Swapping residues in a minibinder against a CheX-like protein

The target was a chemotaxis phosphatase CheX-like domain-containing protein from Spirochaetota, and the sequence used may represent a single domain of it. Its site combined a helical surface near the N-terminus with a neighboring beta strand.

Target sequence: MESLQAKNRLAFLNPFIVSAIKVIREMTRVNVVKKAVLLKRGKKSSGGVGIILDLKGDITGKVAYEFSREMTMRLSSMMLRESMIFTSSKDEYKQLLESAILELANIISGNATLYLEQNGFNCDITTPQFYLGKDVDLIPFYLMTIIIEFGTEYGNFTINLSLNNKKYF

Starting minibinder, 76 residues: MTLVARVRRTFLAVQGYLSLNPGDEVTIEVLRGADAKDPDARAEAIRVARADPVLEVLRARIDGDDVYLTVRPRRR

Backbone model:
Amino acid sequence: MESLQAKNRLAFLNPFIVSAIKVIREMTRVNVVKKAVLLKRGKKSSGGVGIILDLKGDITGKVAYEFSREMTMRLSSMMLRESMIFTSSKDEYKQLLESAILELANIISGNATLYLEQNGFNCDITTPQFYLGKDVDLIPFYLMTIIIEFGTEYGNFTINLSLNNKKYF
Amino acid sequence: MTLVARVRRTFLAVQGYLSLNPGDEVTIEVLRGADAKDPDARAEAIRVARADPVLEVLRARIDGDDVYLTVRPRRR
Repeated sequence: MESLQAKNRLAFLNPFIVSAIKVIREMTRVNVVKKAVLLKRGKKSSGGVGIILDLKGDITGKVAYEFSREMTMRLSSMMLRESMIFTSSKDEYKQLLESAILELANIISGNATLYLEQNGFNCDITTPQFYLGKDVDLIPFYLMTIIIEFGTEYGNFTINLSLNNKKYF
Repeated sequence: MTLVARVRRTFLAVQGYLSLNPGDEVTIEVLRGADAKDPDARAEAIRVARADPVLEVLRARIDGDDVYLTVRPRRR
């Protein structure tokens, strides 16, 4: 009883791992490998580009993406090229890059909910938003955080999860 | 929750993940703050972790005020 509940606490990892690898390859042609899994309490922002959203429904909690500035620039520009989006304005191009990385997080998270649904968990996501600052508490220190580190040829990024399964409680 | 219970519960969750990803390893913050500085707490956490029948401790690391253990499935 207790052991089954404990084993299910990490059931959400593979949906996000698979979705990050699949979506980034499809939208940017960048190959992604999962490098590490770390469990710790809380999460502070690291000063790169960060995006946060909530998961709601059968599974609730926070999902936070962190990309280096270089990774952000490369992935967002590749998304724009793959989508054949053009502009002559520097200000418009910057806005499109920002929209692209937000959309990337949205699509990864949405795809992860499809895998969760296949496993019997009906979930929805909120609209992703940037978070500002360095050393900001993205996930409070009293919550368990699962940190998944991914690598690419352009650097590393993380998906940071603090999620609870409400369906079996 | 006691330190022993907390370590065992975390190891069960990690066993669940690693049963699906057996070539992987997971790093776990097992002690934090005052507990991480307490040599009795460190010894107990390591003893409990090393006694686990499914996971093997590859390394232990102190990073600031925290203690981390990296684990993988034991070989048969």

All structures and binding effects described here were inferred by computation, and none was measured.

In the starting model, the binder's first helix lay against target Ala6, Leu10 and Leu13, while its first strand paired with the backbone of target Val37 and Leu39. Every swap below was made in the binder, and each mutant was built from and compared with the incumbent, meaning the best design so far.

1. The first mutant changed leucine 20 to isoleucine and valine 26 to tyrosine. Leu20, in the helix, had grazed target Asn14, and Val26, in the first strand, had rested against target Val37. Predicted affinity fell sharply, and the pair was dropped. No reliable binding arrangement emerged. The tyrosine ring may have crowded the paired strands, or the beta-branched isoleucine may have suited the helix poorly.

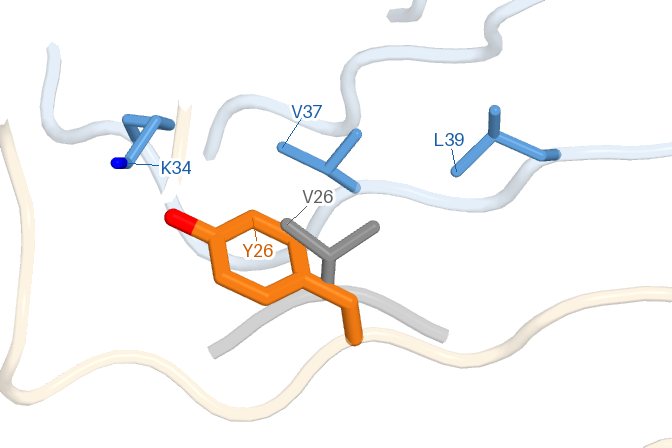
Valine 26 to tyrosine near target Lys34, Val37 and Leu39, with the old side chain gray, the new one orange and target residues blue. In every panel, a dashed line is a polar contact in that particular model; the description keeps to bonds found in a majority of the models.

2. Next came leucine 12 to phenylalanine, aspartate 24 to glutamate and glutamate 29 to aspartate. Helix residue Leu12 had contacted target Ala6, and loop residue Asp24 had formed a salt bridge with target Lys34. Strand residue Glu29 had paired with target Leu39, leaned on Lys40 and hydrogen-bonded to the Arg41 backbone. The set was predicted to be strongly deleterious. Phe12 reached target Ala6 and Arg9, the salt bridge survived, and the helix gained contacts with target Ala11 and Phe169. However, the shorter Asp29 lost the bond to target Arg41, which may have outweighed those gains.

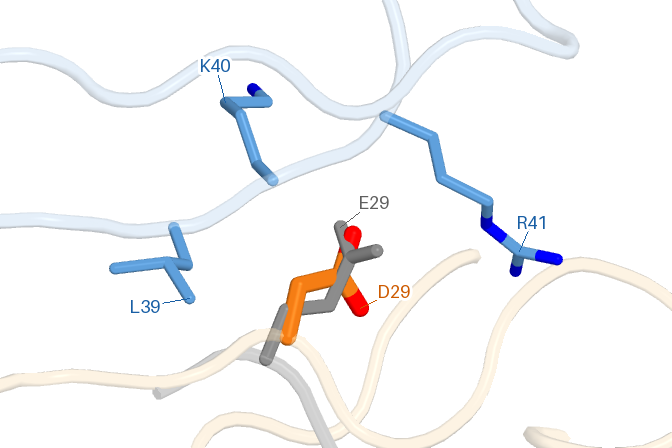
Glutamate 29 to aspartate, with target Leu39, Lys40 and Arg41.

3. This mutant combined threonine 10 to asparagine with arginine 32 to histidine. Thr10 had brushed target Leu39 from the helix. Arg32, on the first strand, had lain against target Arg41 and bonded to its backbone despite their shared positive charge. The swaps were expected to hurt binding badly. The binder could not be placed with confidence, so any explanation was tentative: asparagine tends to destabilize helices, and histidine lacks arginine's reach.

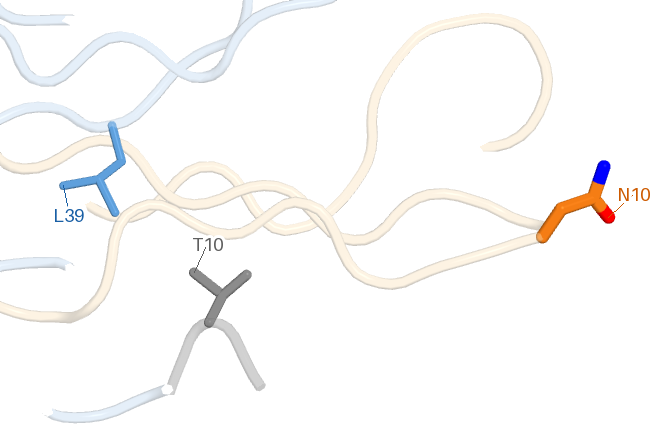
Threonine 10 to asparagine near target Leu39, laid onto the incumbent's pose.

4. The swaps here were leucine 12 to histidine and glutamate 29 to leucine. Leu12 had met target Ala6, while Glu29 had run alongside target Leu39, Lys40 and Arg41. Together they were predicted to weaken binding greatly, and the modelled complex was uncertain. A leucine side chain cannot accept a hydrogen bond as glutamate can, which offered a plausible cause, although the more polar histidine could also have contributed.

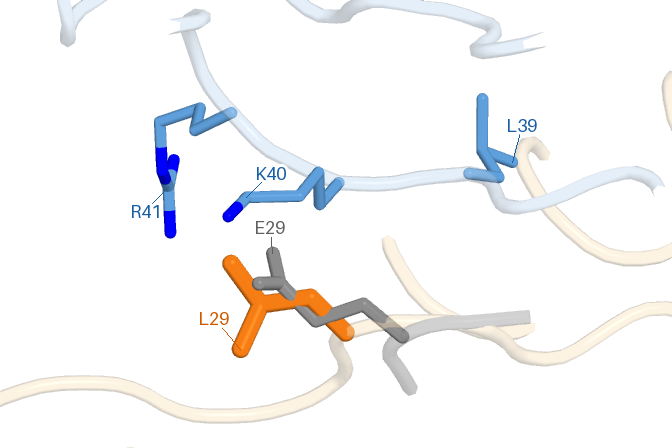
Glutamate 29 to leucine, with target Leu39, Lys40 and Arg41.

5. Glycine 16 to isoleucine was tried with glutamate 25 to lysine and tyrosine 68 to leucine. Gly16 in the helix and Glu25 in the loop had only skimmed target Lys7 and Val37, respectively, while Tyr68 on the third strand had covered target Leu38. Predicted affinity fell a long way. Ile16 met target Gln5, and polar contacts appeared with target Asn8, Lys40 and Phe141. But Leu68 found no steady partner, and binder Ala13 left target Leu10, suggesting that the new contacts were poor compensation for lost hydrophobic packing.

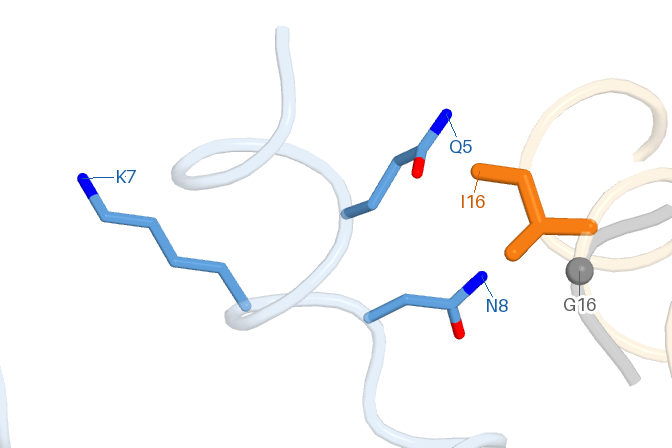
Glycine 16 to isoleucine, with target Gln5, Lys7 and Asn8.

6. Two helix swaps followed, arginine 9 to histidine and alanine 13 to glycine. Binder Arg9 had sat near the like-charged target Arg9, and Ala13 had nestled against target Leu10. The mutant was predicted to be highly deleterious and yielded no dependable docking. Any relief of charge repulsion may have been outweighed by glycine, which removes alanine's methyl group and loosens a helix.

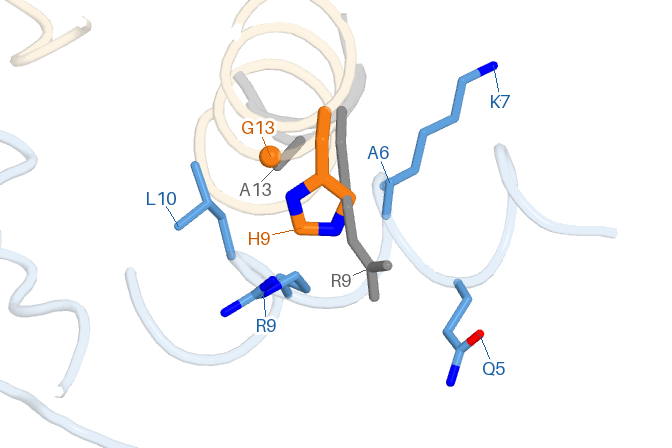
Arginine 9 to histidine and alanine 13 to glycine near target Ala6, Arg9 and Leu10, laid onto the incumbent's pose.

7. This mutant carried asparagine 21 to aspartate and tyrosine 68 to glutamine. Loop residue Asn21 had hydrogen-bonded to target Asn14, and Tyr68 had lain over target Leu38. The pair was expected to hurt severely. Asp21 had no lasting contact, Gln68 scarcely reached target Leu38, and the binder shifted, pulling its Ala13 and Tyr17 off target Leu10. One or both original residues probably helped hold the helix in position.

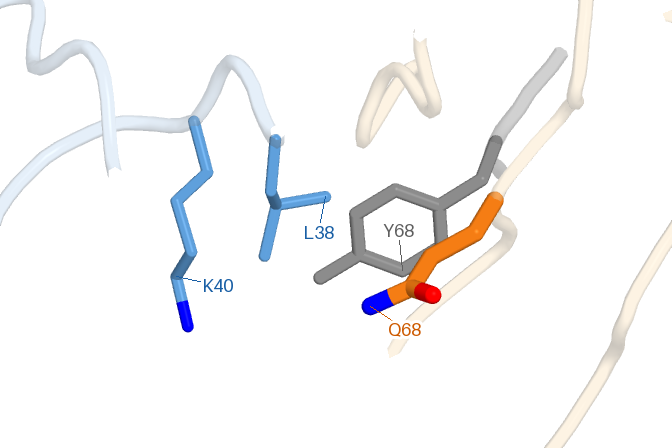
Tyrosine 68 to glutamine, with target Leu38 and Lys40.

8. The next set was glutamate 25 to aspartate, valine 26 to proline and glutamate 29 to glutamine. Glu25 had touched target Val37 lightly and Val26 more fully, while Glu29 had engaged target Leu39 through Arg41. Predicted affinity fell steeply, with no trustworthy model of the complex. Proline was a natural suspect, since it lacks a backbone amide hydrogen and distorts strands, but its effect was not isolated.

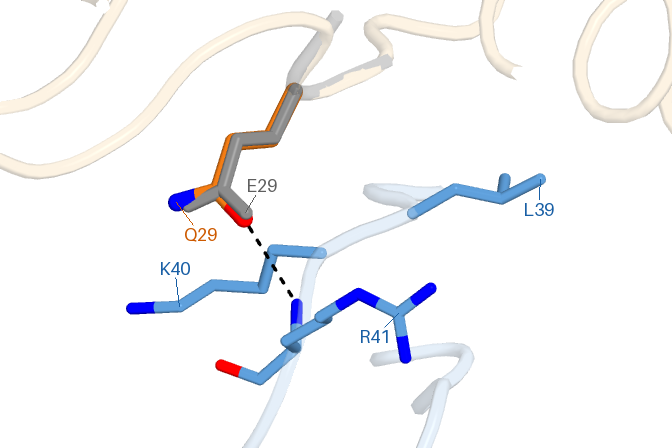
Glutamate 29 to glutamine, with target Leu39, Lys40 and Arg41.

9. Arginine 9 to valine was combined with valine 14 to glutamine and aspartate 24 to tryptophan. Binder Arg9 had faced target Arg9, helix residue Val14 had grazed target Leu10 and Leu39, and Asp24 had paired with target Lys34. These swaps were predicted to weaken binding greatly, so the starting design remained the incumbent. The binding geometry was unresolved. Losing the salt bridge, or putting polar glutamine beside leucines, could have been responsible.

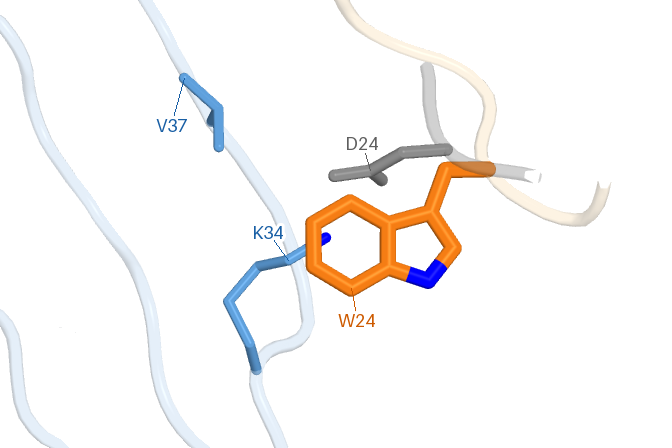
Aspartate 24 to tryptophan near target Lys34 and Val37, laid onto the incumbent's pose.

10. This mutant changed threonine 10 to isoleucine, serine 19 to glutamate and aspartate 66 to serine. Thr10 had just reached target Leu39, whereas Ser19 in the helix and Asp66 in the third strand had no steady target contact. The set was predicted to strengthen binding, and the mutant became the incumbent. Glu19 formed a salt bridge with target Lys7, Ile10 lightly touched target Leu39 and Met144, and Ser66 still had no steady partner. Both the charge pair and the more hydrophobic isoleucine suited their surroundings, but no single swap could be credited.

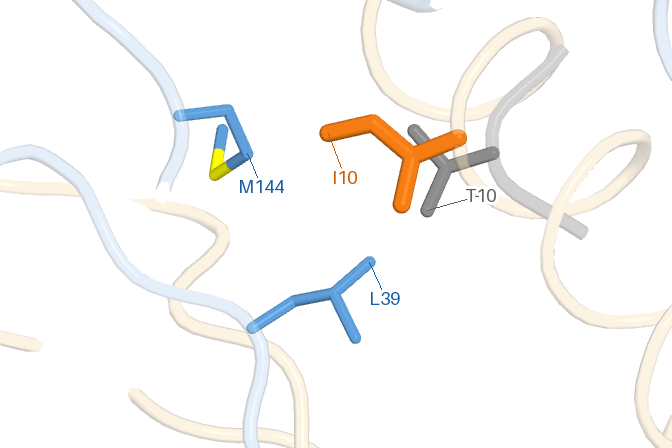
Threonine 10 to isoleucine, with target Leu39 and Met144.

11. On that background came glutamate 19 to aspartate, valine 26 to phenylalanine and glutamate 29 to isoleucine. Glu19 had bridged to target Lys7, Val26 had adjoined target Val37, and Glu29 had contacted target Leu39 through Arg41. The combination was predicted to be very deleterious, and no convincing complex was obtained. It repeated the pattern of earlier losses, with an aromatic ring at position 26 and no glutamate at 29, pointing toward a disturbed strand pairing.

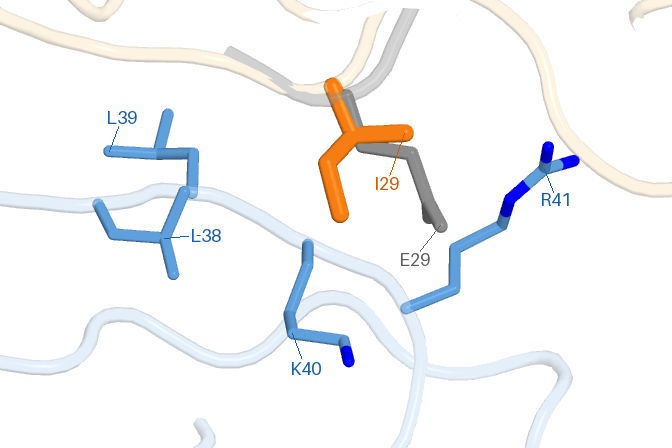
Glutamate 29 to isoleucine near target Leu38, Leu39, Lys40 and Arg41, laid onto the incumbent's pose.

12. Leucine 12 to methionine was paired with glutamate 19 to isoleucine. In the incumbent, Leu12 had contacted target Ser3 and Ala6, and Glu19 had held its salt bridge to target Lys7. The result was predicted to be roughly neutral, and the incumbent stayed. Met12 lay against target Arg9 instead, Ile19 made no steady contact, and binder Ala13 gained target Phe169. Either the salt bridge contributed little or the new packing offset its loss.

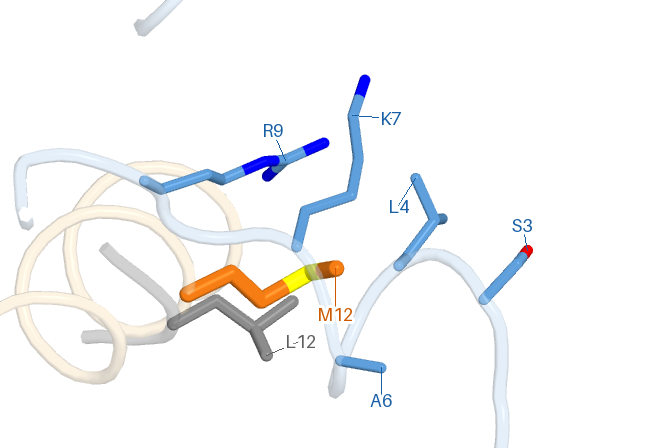
Leucine 12 to methionine, with target Ser3, Ala6, Lys7 and Arg9.

13. The swaps here were alanine 13 to methionine, glutamate 25 to serine and isoleucine 28 to methionine. Ala13 had sat against target Leu10, while Glu25 and strand residue Ile28 had brushed target Val37 and Leu39, respectively. Predicted affinity fell, and the set was discarded. Met13 spread across target Ala6, Arg9 and Leu10, and the other two positions remained marginal. The contacts did not explain the loss, though methionine may have been too bulky between the helices.

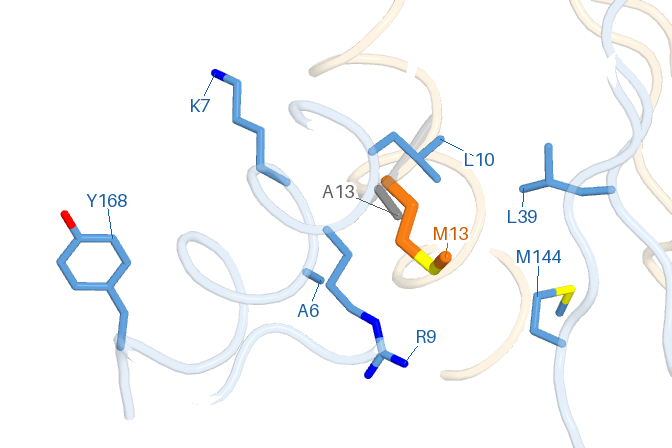
Alanine 13 to methionine, with target residues including Ala6, Arg9 and Leu10.

14. This mutant changed glutamine 15 to alanine and leucine 20 to serine, both in the helix. In the incumbent, Gln15 had lain along target Lys7 and hydrogen-bonded to it, and Leu20 had contacted target Ala11. The pair was predicted to be beneficial and was carried forward. Ala15 had no steady target contact and Ser20 only skimmed target Asn14, so their contacts did not account for the gain. Alanine's preference for helices, or a polar serine at the interface rim, might have helped.

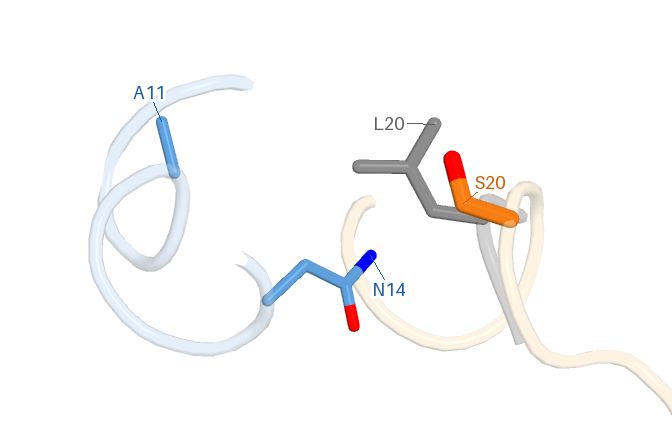
Leucine 20 to serine, with target Ala11 and Asn14.

15. Alanine 13 to tryptophan was tried with isoleucine 28 to leucine and arginine 32 to aspartate. Ala13 had fitted against target Arg9 and Leu10, Ile28 had grazed target Leu39, and Arg32 had lain beside the like-charged target Arg41. The set was expected to hurt binding and was not kept. Trp13 retained alanine's partners, Leu28 settled against target Leu39, and Asp32 formed a salt bridge with target Arg41. However, binder Leu12 lost target Ser3 and binder Tyr17 lost target Val37, so the large ring may have displaced the helix.

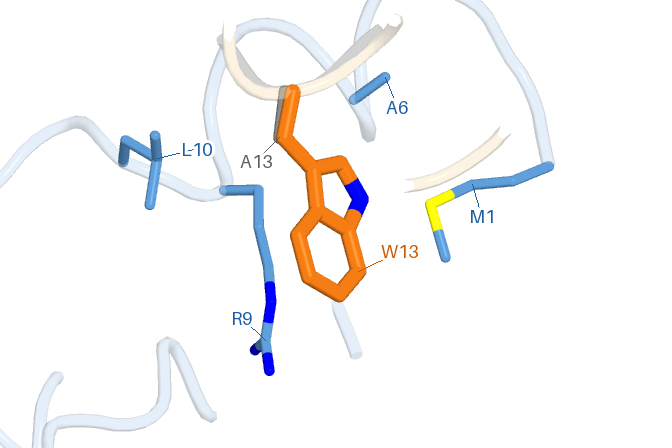
Alanine 13 to tryptophan, with target Met1, Ala6, Arg9 and Leu10.

The best design overall was mutant 14, whose predicted binding was far better than that of the starting design. It carried threonine 10 to isoleucine, glutamine 15 to alanine, serine 19 to glutamate, leucine 20 to serine and aspartate 66 to serine.

Final sequence: MTLVARVRRIFLAVAGYLESNPGDEVTIEVLRGADAKDPDARAEAIRVARADPVLEVLRARIDGDSVYLTVRPRRR

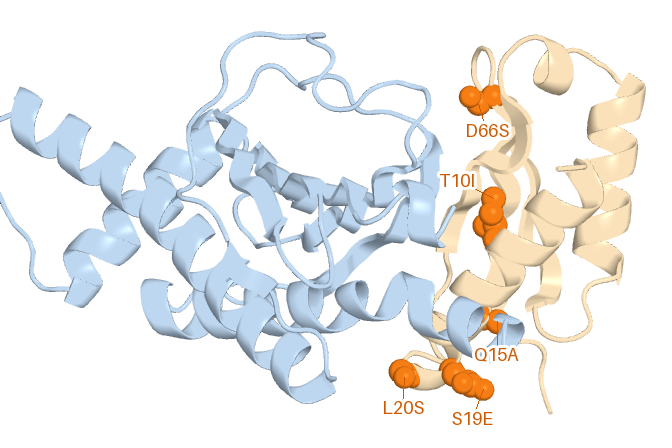
The whole final complex, with the target pale blue, the binder pale orange and side chains that differ from the start as orange spheres.

For this target, the predictions favored a binder that paired with the target strand while seating a helix over the adjacent hydrophobic patch. Binder Thr27 and Glu29 supplied the backbone pairing with target Val37 and Leu39. The preferred side chains were a compact valine at 26 against target Val37, an aromatic tyrosine at 68 over target Leu38, and a glutamate at 29, long enough to reach target Arg41 and form a salt bridge with it in the final model.

On the binder helix, they favored a small alanine at 13, a flexible hydrophobic residue such as leucine or methionine at 12, and Tyr17, never itself swapped, spanning target Leu10, Leu13, Ile17 and Val37. Binder Asn21 and Asp24 provided polar partners for target Asn14 and Lys34. The predicted gains came at the margins, with isoleucine at 10, small residues at 15, 20 and 66, and a glutamate at 19 that appeared replaceable.

The predictions disfavored mutants with glycine or bulky residues at 13, aromatics or proline at 26, or any tested replacement of binder Asn21, Glu29 or Tyr68. Mutants replacing binder Arg9 or Arg32 also fared worse, despite the nearby positive charges on the target. Because swaps always came in groups, each of these preferences remained an inference, but added contacts were repeatedly insufficient when the existing helix packing or strand contacts were disturbed.